Scientist: The starting design is a nanobody against the chemotaxis protein CheW from Clostridiaceae.

Target: MSTAGIDDRKVVVFKIGNEEYATNIGQVERILEFQKITKIPDAPDYLKGVTNCLGRIVPVIDLKKRFGLSDTNVSEGSKIIIAKQDQGDIGLIVDTVSEVIDISDEMMTPPPEIIVGIVKKYIKGLINMDTRIIINLNLGRILSFGEREAIEEMIN

Starting binder: EVQLQASGGGLVQPGGSLRLSCAASGITFSDYFVSWYRQAPGKQREVVATIHNPDKTRYQDSVEGRFTISRDMAKNTVYLQMNSLKPEDTAVYFCNALDSELLSVEYWGQGTQVTVSS

Modelled complex:
Amino acid sequence: MSTAGIDDRKVVVFKIGNEEYATNIGQVERILEFQKITKIPDAPDYLKGVTNCLGRIVPVIDLKKRFGLSDTNVSEGSKIIIAKQDQGDIGLIVDTVSEVIDISDEMMTPPPEIIVGIVKKYIKGLINMDTRIIINLNLGRILSFGEREAIEEMIN
Amino acid sequence: EVQLQASGGGLVQPGGSLRLSCAASGITFSDYFVSWYRQAPGKQREVVATIHNPDKTRYQDSVEGRFTISRDMAKNTVYLQMNSLKPEDTAVYFCNALDSELLSVEYWGQGTQVTVSS
């Protein structure tokens, strides 16, 4: 018998460049097909712009810029993950969304100090699965409170 | 209303084959992560195989190479071809659909029994 509601052990797996990332499906409002992103003049480099999610204006964050990753891939069929945050949803452009998996505590390890140049605060842990290591992200930490306020001032 | 109808189970000898079918009404499978789960007596339910548009598949290690998940979009049906069946494959098999856009929406079919014994 399954438990009521969304199980904390389900994660959605997505790709950015050559790396696989995941987040708990409870942190995801929805996943959109690629759609127009309206640029904001003079925005910080991690802010791609804004997009419309069912009548709501949602800021879209460039995770490659936020994580300090090189932007060397061109991807068709990109998706936008609408992630829940305390101060409102944010959009994340990803190269693909590949699967939803059930994870167990045995698969999880704590984040190391250094992983692919990504700051530890964005990482909830690593998911070890067969021959794959998937970076489990803490989407609630992608923007600081102050950064969110600055973005809201630019949008409004 | 949404219904997932699983069928195709049965009794087979080790080494035999079965094909399970999951037909949907009320949804279009192309918009869903569609999975086969199984539950053996006294065990936790586990995912066996998943298919997602555009034909991305994933298998549990114990069945990879023996089982194949596929779909027929015209019939809105997902299949699990099970070859080289072993006694440890004995379980009730369930199909599951998870909305690929809104991940909180999930549907389950009724189970179909697969029994592998000599």
């Amino acid at each position: 018998m399954s438990t009521a509601g969304i199980d904390d052990r389900k994660v959605v797996v997505f790709k950015i460049g050559n790396e696989e990332y995941a987040t708990n499906i409870g942190q995801v409002e929805r996943i959109l097909e690629f759609q127009k992103i309206t640029k904001i003049p003079d925005a910080p480099d991690y802010l791609k712009g804004v997009t419309n999610c069912l009548g709501r204006i949602v800021p879209v964050i460039d995770l490659k810029k936020r994580f300090g990753l090189s932007d060397t891939n061109v991807s068709e069929g990109s998706k936008i993950i609408i992630a829940k945050q305390d101060q409102g949803d944010i959009g994340l452009i990803v190269d693909t969304v590949s699967e939803v998996i059930d994870i167990s505590d045995e698969m999880m390890t704590p984040p190391p100090e250094i992983i692919v140049g990504i700051v530890k605060k964005y990482i909830k842990g690593l998911i070890n699965m067969d021959t794959r290591i998937i970076i489990n992200l803490n989407l609630g930490r992608i923007l600081s409170f102050g950064e969110r306020e600055a973005i809201e001032e630019m949008i409004n | 209303e949404v219904q997932l109808q699983a069928s195709g189970g049965g009794l087979v000898q080790p080494g035999g084959s079965l094909r399970l079918s999951c037909a949907a009404s009320g949804i279009t499978f192309s918009d869903y992560f569609v999975s086969w789960y199984r539950q053996a007596p006294g065990k936790q339910r586990e995912v066996v195989a998943t298919i997602h548009n555009p034909d991305k598949t994933r298998y549990q290690d114990s069945v990879e190479g023996r089982f194949t998940i596929s779909r027929d979009m015209a019939k809105n049906t997902v299949y699990l071809q099970m070859n080289s069946l072993k006694p440890e494959d004995t379980a009730v098999y369930f199909c599951n659909a998870l909305d690929s856009e809104l991940l909180s929406v999930e549907y389950w079919g009724q189970g179909t029994q697969v029994t592998v014994s000599s």

How does it sit?

Colleague: All structures and binding outcomes here are computed predictions, not measurements. Numbering runs sequentially along each chain, without an antibody scheme.

In the binder's CDR3, Leu103 rests in a hydrophobic patch of target Val12, Ile25, Val28 and Ile31, while Glu101 pairs backbones with target Ile31. Binder Phe33 and Leu98 cover target Val100. Salt bridges join binder Arg58, Glu101 and Glu106 to target Glu99, Arg30 and Lys10, respectively.

Scientist: Tell me if L103F compromises binding.

Colleague: It doesn't; predicted binding strengthens, and this becomes the running best. Phenylalanine keeps leucine's contacts and also reaches target Val100, so the larger ring probably fills the patch better.

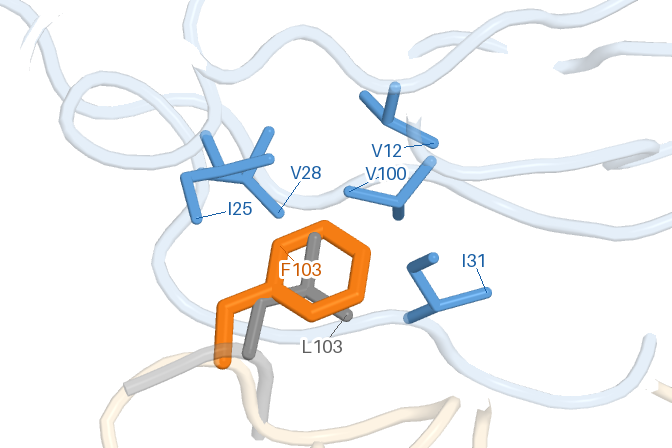
L103F, with the old side chain gray, the new one orange, and target Val12, Ile25, Val28, Ile31 and Val100 blue. Dashes in these pictures mark polar contacts in a single prediction; the text counts only contacts that most of the models share.

Scientist: Is F103M likely to hurt the interaction?

Colleague: Yes, it is predicted to hurt badly, so Phe103 stays. No reliable binding arrangement emerges. Methionine is hydrophobic too, but its flexible chain may fit the patch less well than a ring.

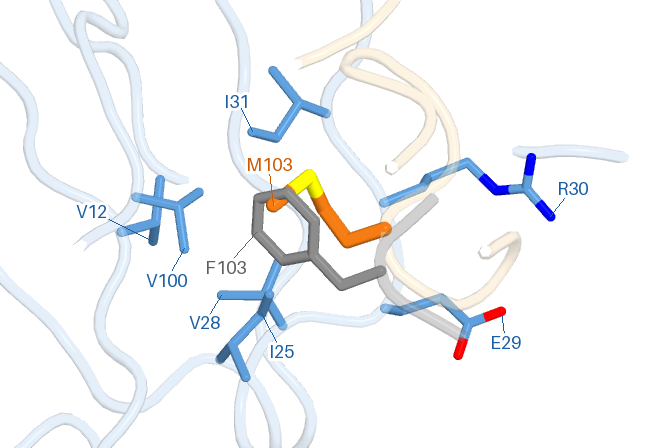
F103M near target Val12, Ile25, Val28, Ile31 and Val100.

Scientist: True or false: relative to the running best, K56L with L102G would favor binding.

Colleague: False; the prediction strongly disfavors it. Binder Lys56 in CDR2 only grazes target Ser98, while Leu102 leans on target Arg30. The variant cannot be placed with confidence. Glycine may loosen CDR3, but neither replacement is tested alone.

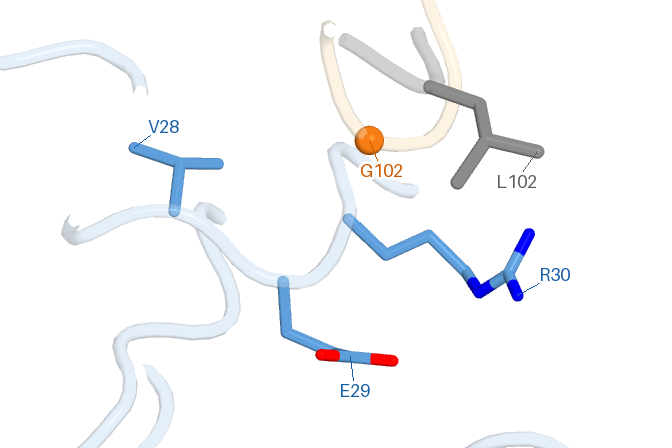
L102G beside target Val28, Glu29 and Arg30.

Scientist: Would ordering F103Y give me a better binder than I have now?

Colleague: No, a worse one, as modelled. Tyrosine touches the same target residues as phenylalanine, and binder Asp61 is no longer near the like charge of target Asp130. Those contacts don't explain the decline, though a hydroxyl may be costly in nonpolar surroundings.

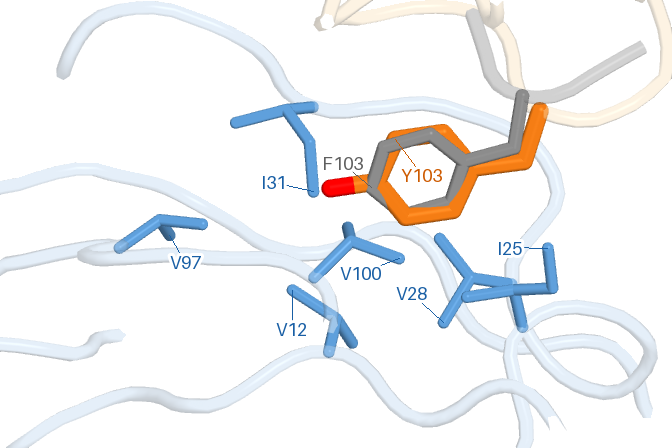
F103Y among target Val12, Ile25, Val28, Ile31, Val97 and Val100.

Scientist: Is the variant with R58Y, S100N and F103I a poorer binder than the running best?

Colleague: Yes, it is expected to be far poorer, with no dependable placement. Binder Ser100 only brushes target Ile31, but the step also removes the Phe103 ring and the charge linking Arg58 to target Glu99 and Asp130. The effects can't be separated.

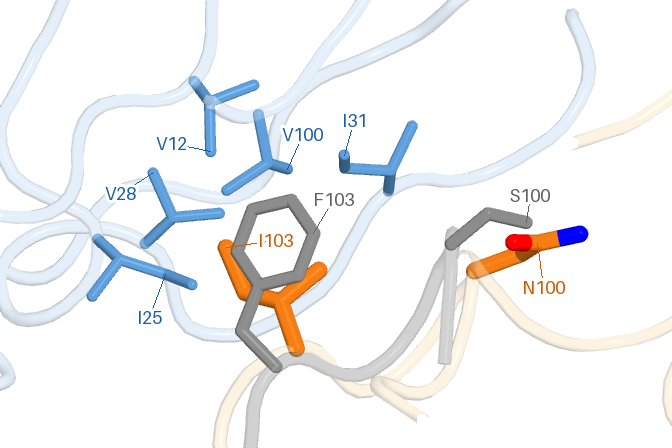
F103I and S100N with target Val12, Ile25, Val28, Ile31 and Val100.

Scientist: Tell me if R58N alone compromises binding.

Colleague: Yes, computed binding weakens. At this CDR2 position, asparagine hydrogen-bonds to target Glu99 but gives up arginine's salt bridges and its contact with target Met129. Length and positive charge both seem useful here.

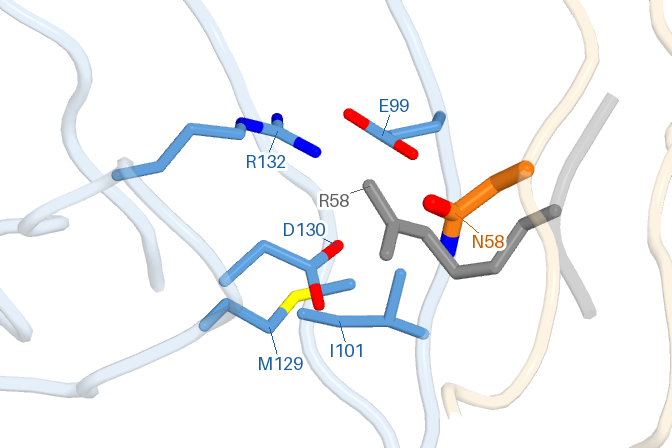
R58N near target Glu99, Met129, Asp130 and Arg132.

Scientist: Are F33Y, R58K and F103D together likely to hurt the interaction?

Colleague: Yes, severely in the prediction, which finds no convincing complex. The replacements at binder positions 33 and 58 preserve a ring and a charge. Asp103 is my main suspect, since burying a carboxylate in the hydrophobic patch is expensive, but this step doesn't isolate it.

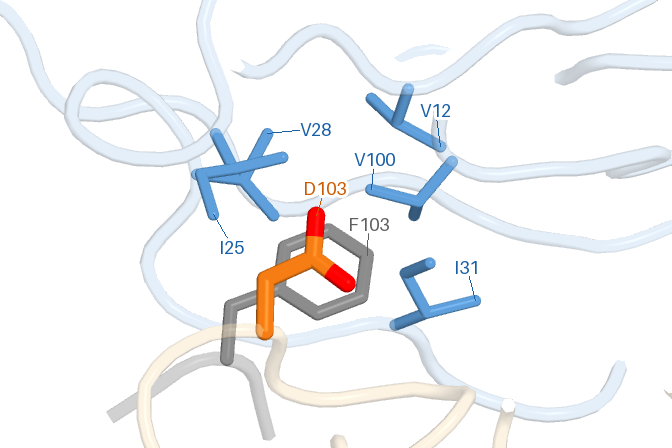
F103D laid onto the earlier design's pose, with target Val12, Ile25, Val28, Ile31 and Val100.

Scientist: True or false: H52Y would favor binding over the running best.

Colleague: True, by prediction, and it is carried forward. In CDR2, His52 hydrogen-bonds to the backbone of target Ser98. Tyrosine bonds instead to the backbone of target Val100 and lies against Glu99 and Val100. That added packing plausibly outweighs binder Phe33 losing touch with target Glu99.

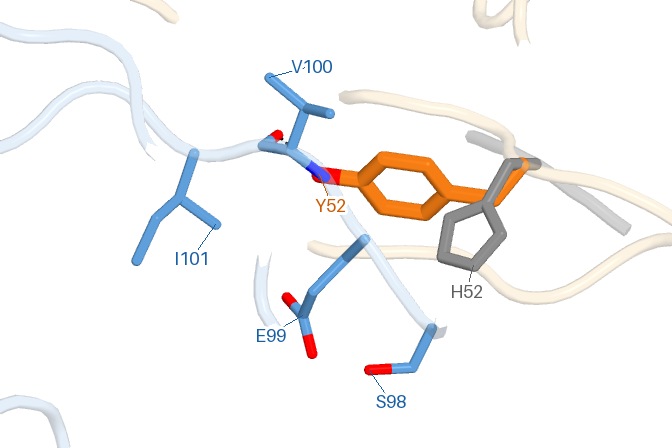
H52Y alongside target Ser98, Glu99, Val100 and Ile101.

Scientist: Would ordering S100A give me a better binder?

Colleague: No, an equivalent one is predicted, so Ser100 stays. Either residue in this CDR3 position only skims target Ile31, suggesting that the hydroxyl contributes little.

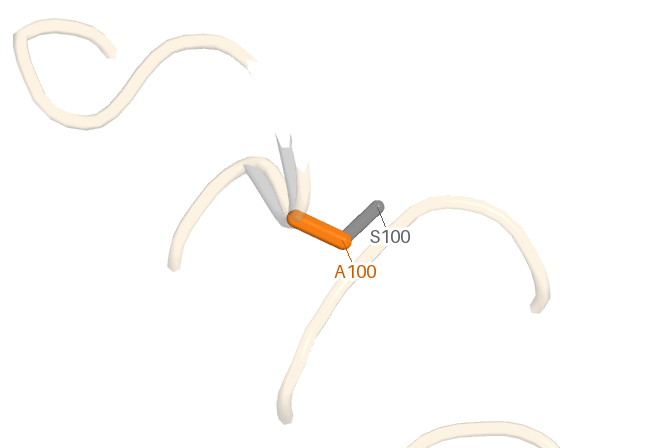
S100A, with no target residue close enough to be drawn.

Scientist: Is the variant with Y52N and F103L a poorer binder than the running best?

Colleague: Yes, far poorer as modelled. Both positions lose contact with target Val100, and Asn52 bonds to the backbone of target Val97. The binder shifts: its Lys56 loses a salt bridge to target Glu99, while its Glu101 regains one to target Arg30. The result fits the earlier gains from each ring.

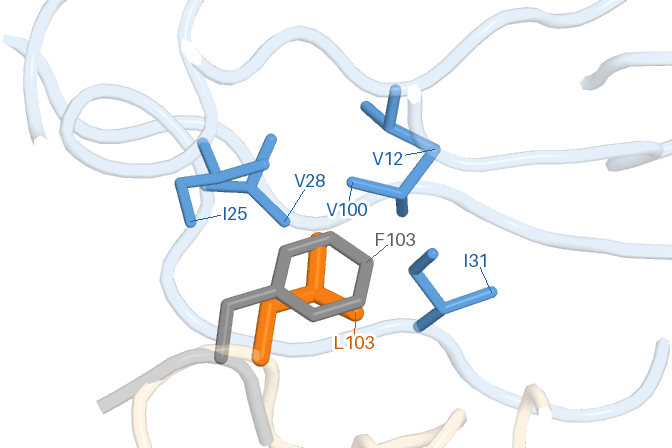
F103L facing target Val12, Ile25, Val28, Ile31 and Val100.

Scientist: Tell me if L98I with L102M compromises binding.

Colleague: Yes, predicted binding suffers. Binder residue 98 trades target Val100 for Lys10, and Met102 only grazes target Glu29 and Arg30, where leucine rests against Arg30. Either loss of CDR3 packing could be responsible.

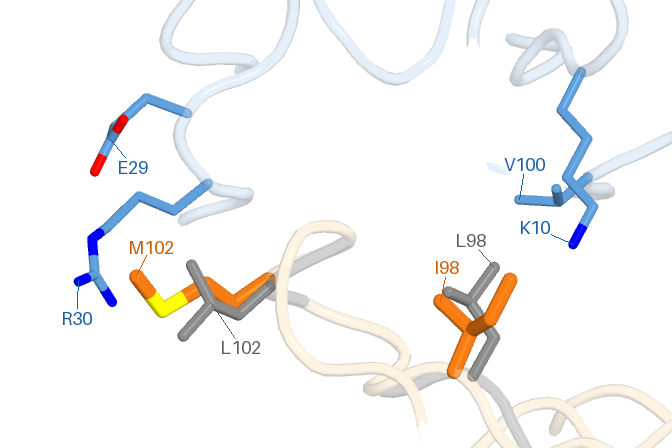
L102M and L98I with target Lys10, Glu29, Arg30 and Val100.

Scientist: Is N96K likely to hurt the interaction?

Colleague: Yes, the computed loss is large, and no trustworthy placement remains. Asn96, at the base of CDR3, has no steady target contact, so lost contacts don't explain it. Lysine might repel target Lys10 or disturb the loop.

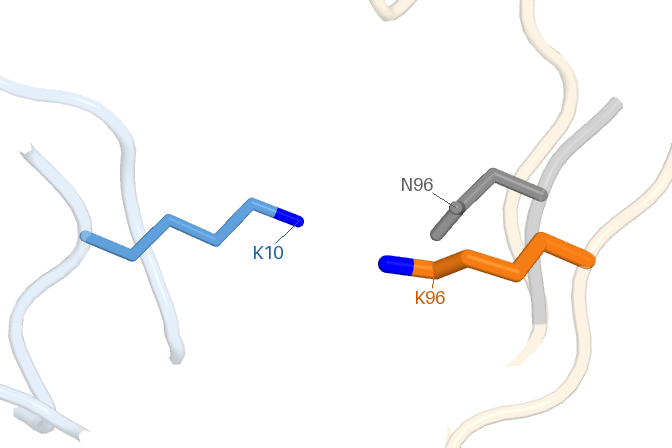
N96K near target Lys10.

Scientist: True or false: F33Y with N53S would favor binding.

Colleague: True in the prediction, and both join the running best. Residue 33 in CDR1 meets target Val100 either way, while residue 53 in CDR2 has no lasting contact before or after. The contacts leave the gain unexplained, and neither replacement can claim it alone.

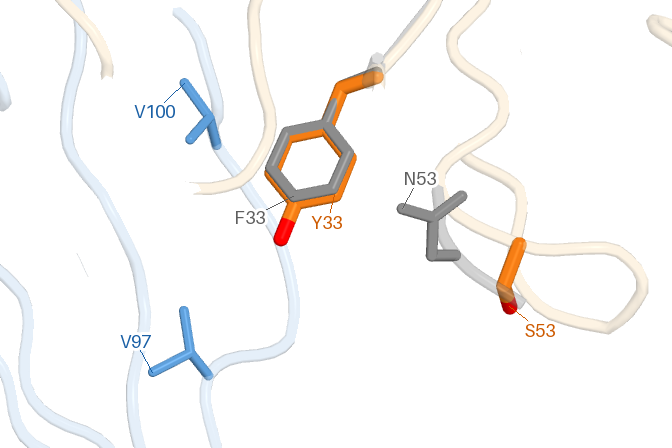
F33Y and N53S with target Val97 and Val100.

Scientist: Would ordering K56T, S100Y and E101R together give me a better binder?

Colleague: No, a far worse one is expected, with no credible docking. The step removes binder Lys56, which now lies against target Ser98 and forms a salt bridge with Glu99. It also adds bulk where CDR3 pairs with target Ile31. Either might outweigh any benefit of a positive charge near target Glu33.

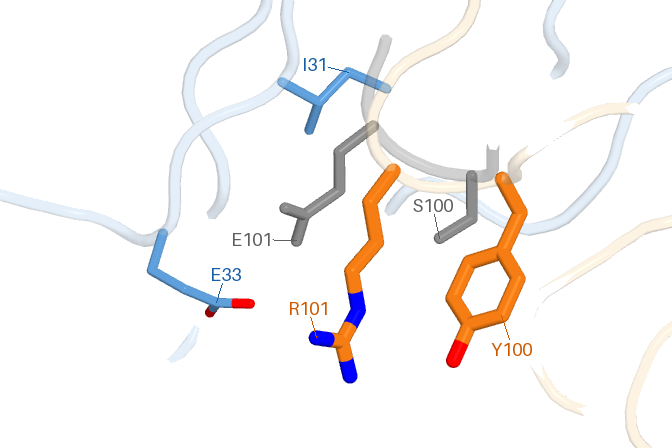
E101R and S100Y beside target Ile31 and Glu33.

Scientist: Is the variant with R58Y, L98I and E101M a poorer binder than the running best?

Colleague: Yes, much poorer by prediction. Met101 looks harmless, keeping the backbone bond and touching target Ile31 and Glu33, and Tyr58 still meets target Met129. However, binder position 58 loses its charge, Ile98 again leaves target Val100 for Lys10, and binder Lys56 approaches the like-charged target Arg132. Any of these may contribute.

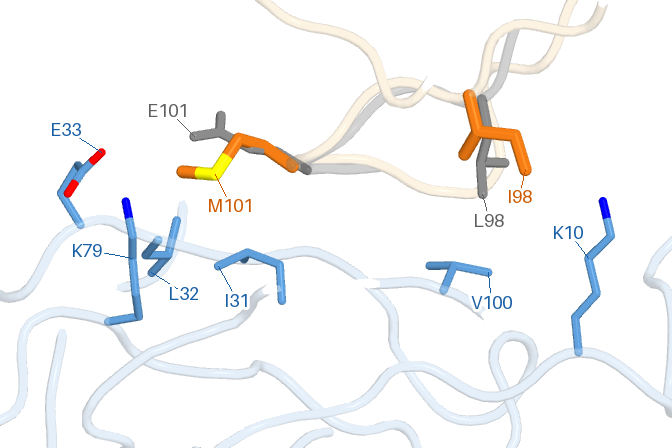
E101M and L98I with target Lys10, Ile31, Glu33 and Val100.

Scientist: Tell me if combining D99H, E101N and F103Y compromises binding.

Colleague: It doesn't; modelled binding strengthens, and all three are kept. Binder residue 99 has no steady contact in either form. Asn101 preserves the backbone bond, settles against target Ile31 and removes a negative charge near target Glu33. Tyr103 keeps phenylalanine's contacts. Since F103Y alone fares worse earlier, its companions or the changed background may compensate.

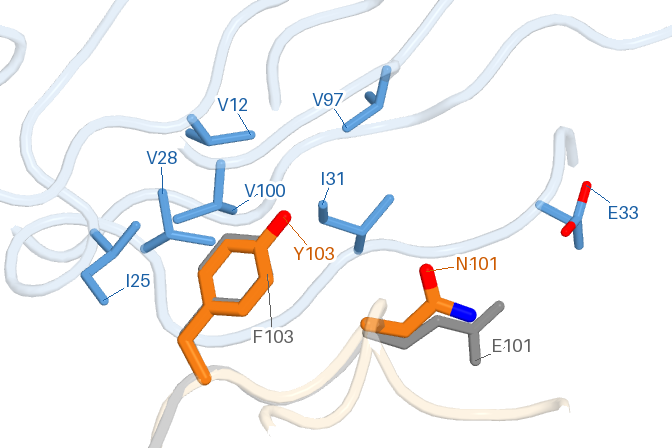
F103Y and E101N with target Val12, Ile25, Val28, Ile31, Glu33 and Val100.

Scientist: Is Y33E likely to hurt the interaction?

Colleague: Yes, the predicted damage is severe, leaving no reliable arrangement. Binder Tyr33 covers target Glu99 and Val100. Glutamate removes that ring and probably sets one negative charge against another.

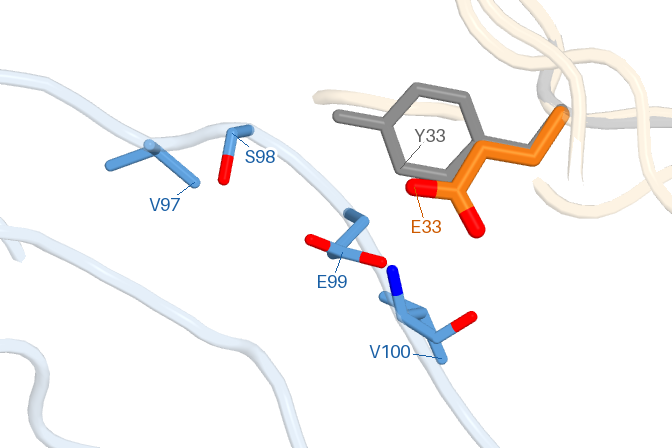
Y33E laid onto the earlier design's pose, with target Val97, Ser98, Glu99 and Val100.

Scientist: Which design is best overall?

Colleague: The one carrying F33Y, H52Y, N53S, D99H, E101N and L103Y relative to the start. Its predicted binding is far better, and its interface is modelled with confidence.

Final binder: EVQLQASGGGLVQPGGSLRLSCAASGITFSDYYVSWYRQAPGKQREVVATIYSPDKTRYQDSVEGRFTISRDMAKNTVYLQMNSLKPEDTAVYFCNALHSNLYSVEYWGQGTQVTVSS

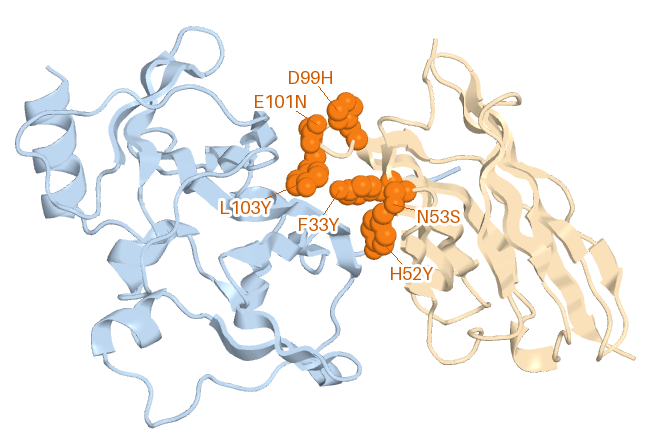
The whole final complex, with the target pale blue, the binder pale orange and side chains that differ from the start as orange spheres.

Scientist: What does this target want from a binder?

Colleague: The predictions favor an aromatic ring at binder position 103, against target Val12, Ile25, Val28, Ile31 and Val100. Phenylalanine wins the direct comparison, although the best design has tyrosine. They also favor surrounding target Val100 with binder Tyr52, Leu98 and a ring at position 33.

Around that core, the favored design has binder Lys56, Arg58 and Glu106 facing opposite charges on target Glu99, Asp130 and Lys10. It keeps Leu102 against target Arg30 and the backbone bond from position 101 to target Ile31, where neutral asparagine appears suitable. Framework Tyr37 hydrogen-bonds to target Lys10 and Asp102, though it is never varied, and neither is Glu106.

The predictions argue against glutamate at binder position 33, asparagine at 58, lysine at 96 and methionine at 103. Isoleucine at 98, glycine at 102 and aspartate at 103 also look risky, but that evidence comes only from combined replacements.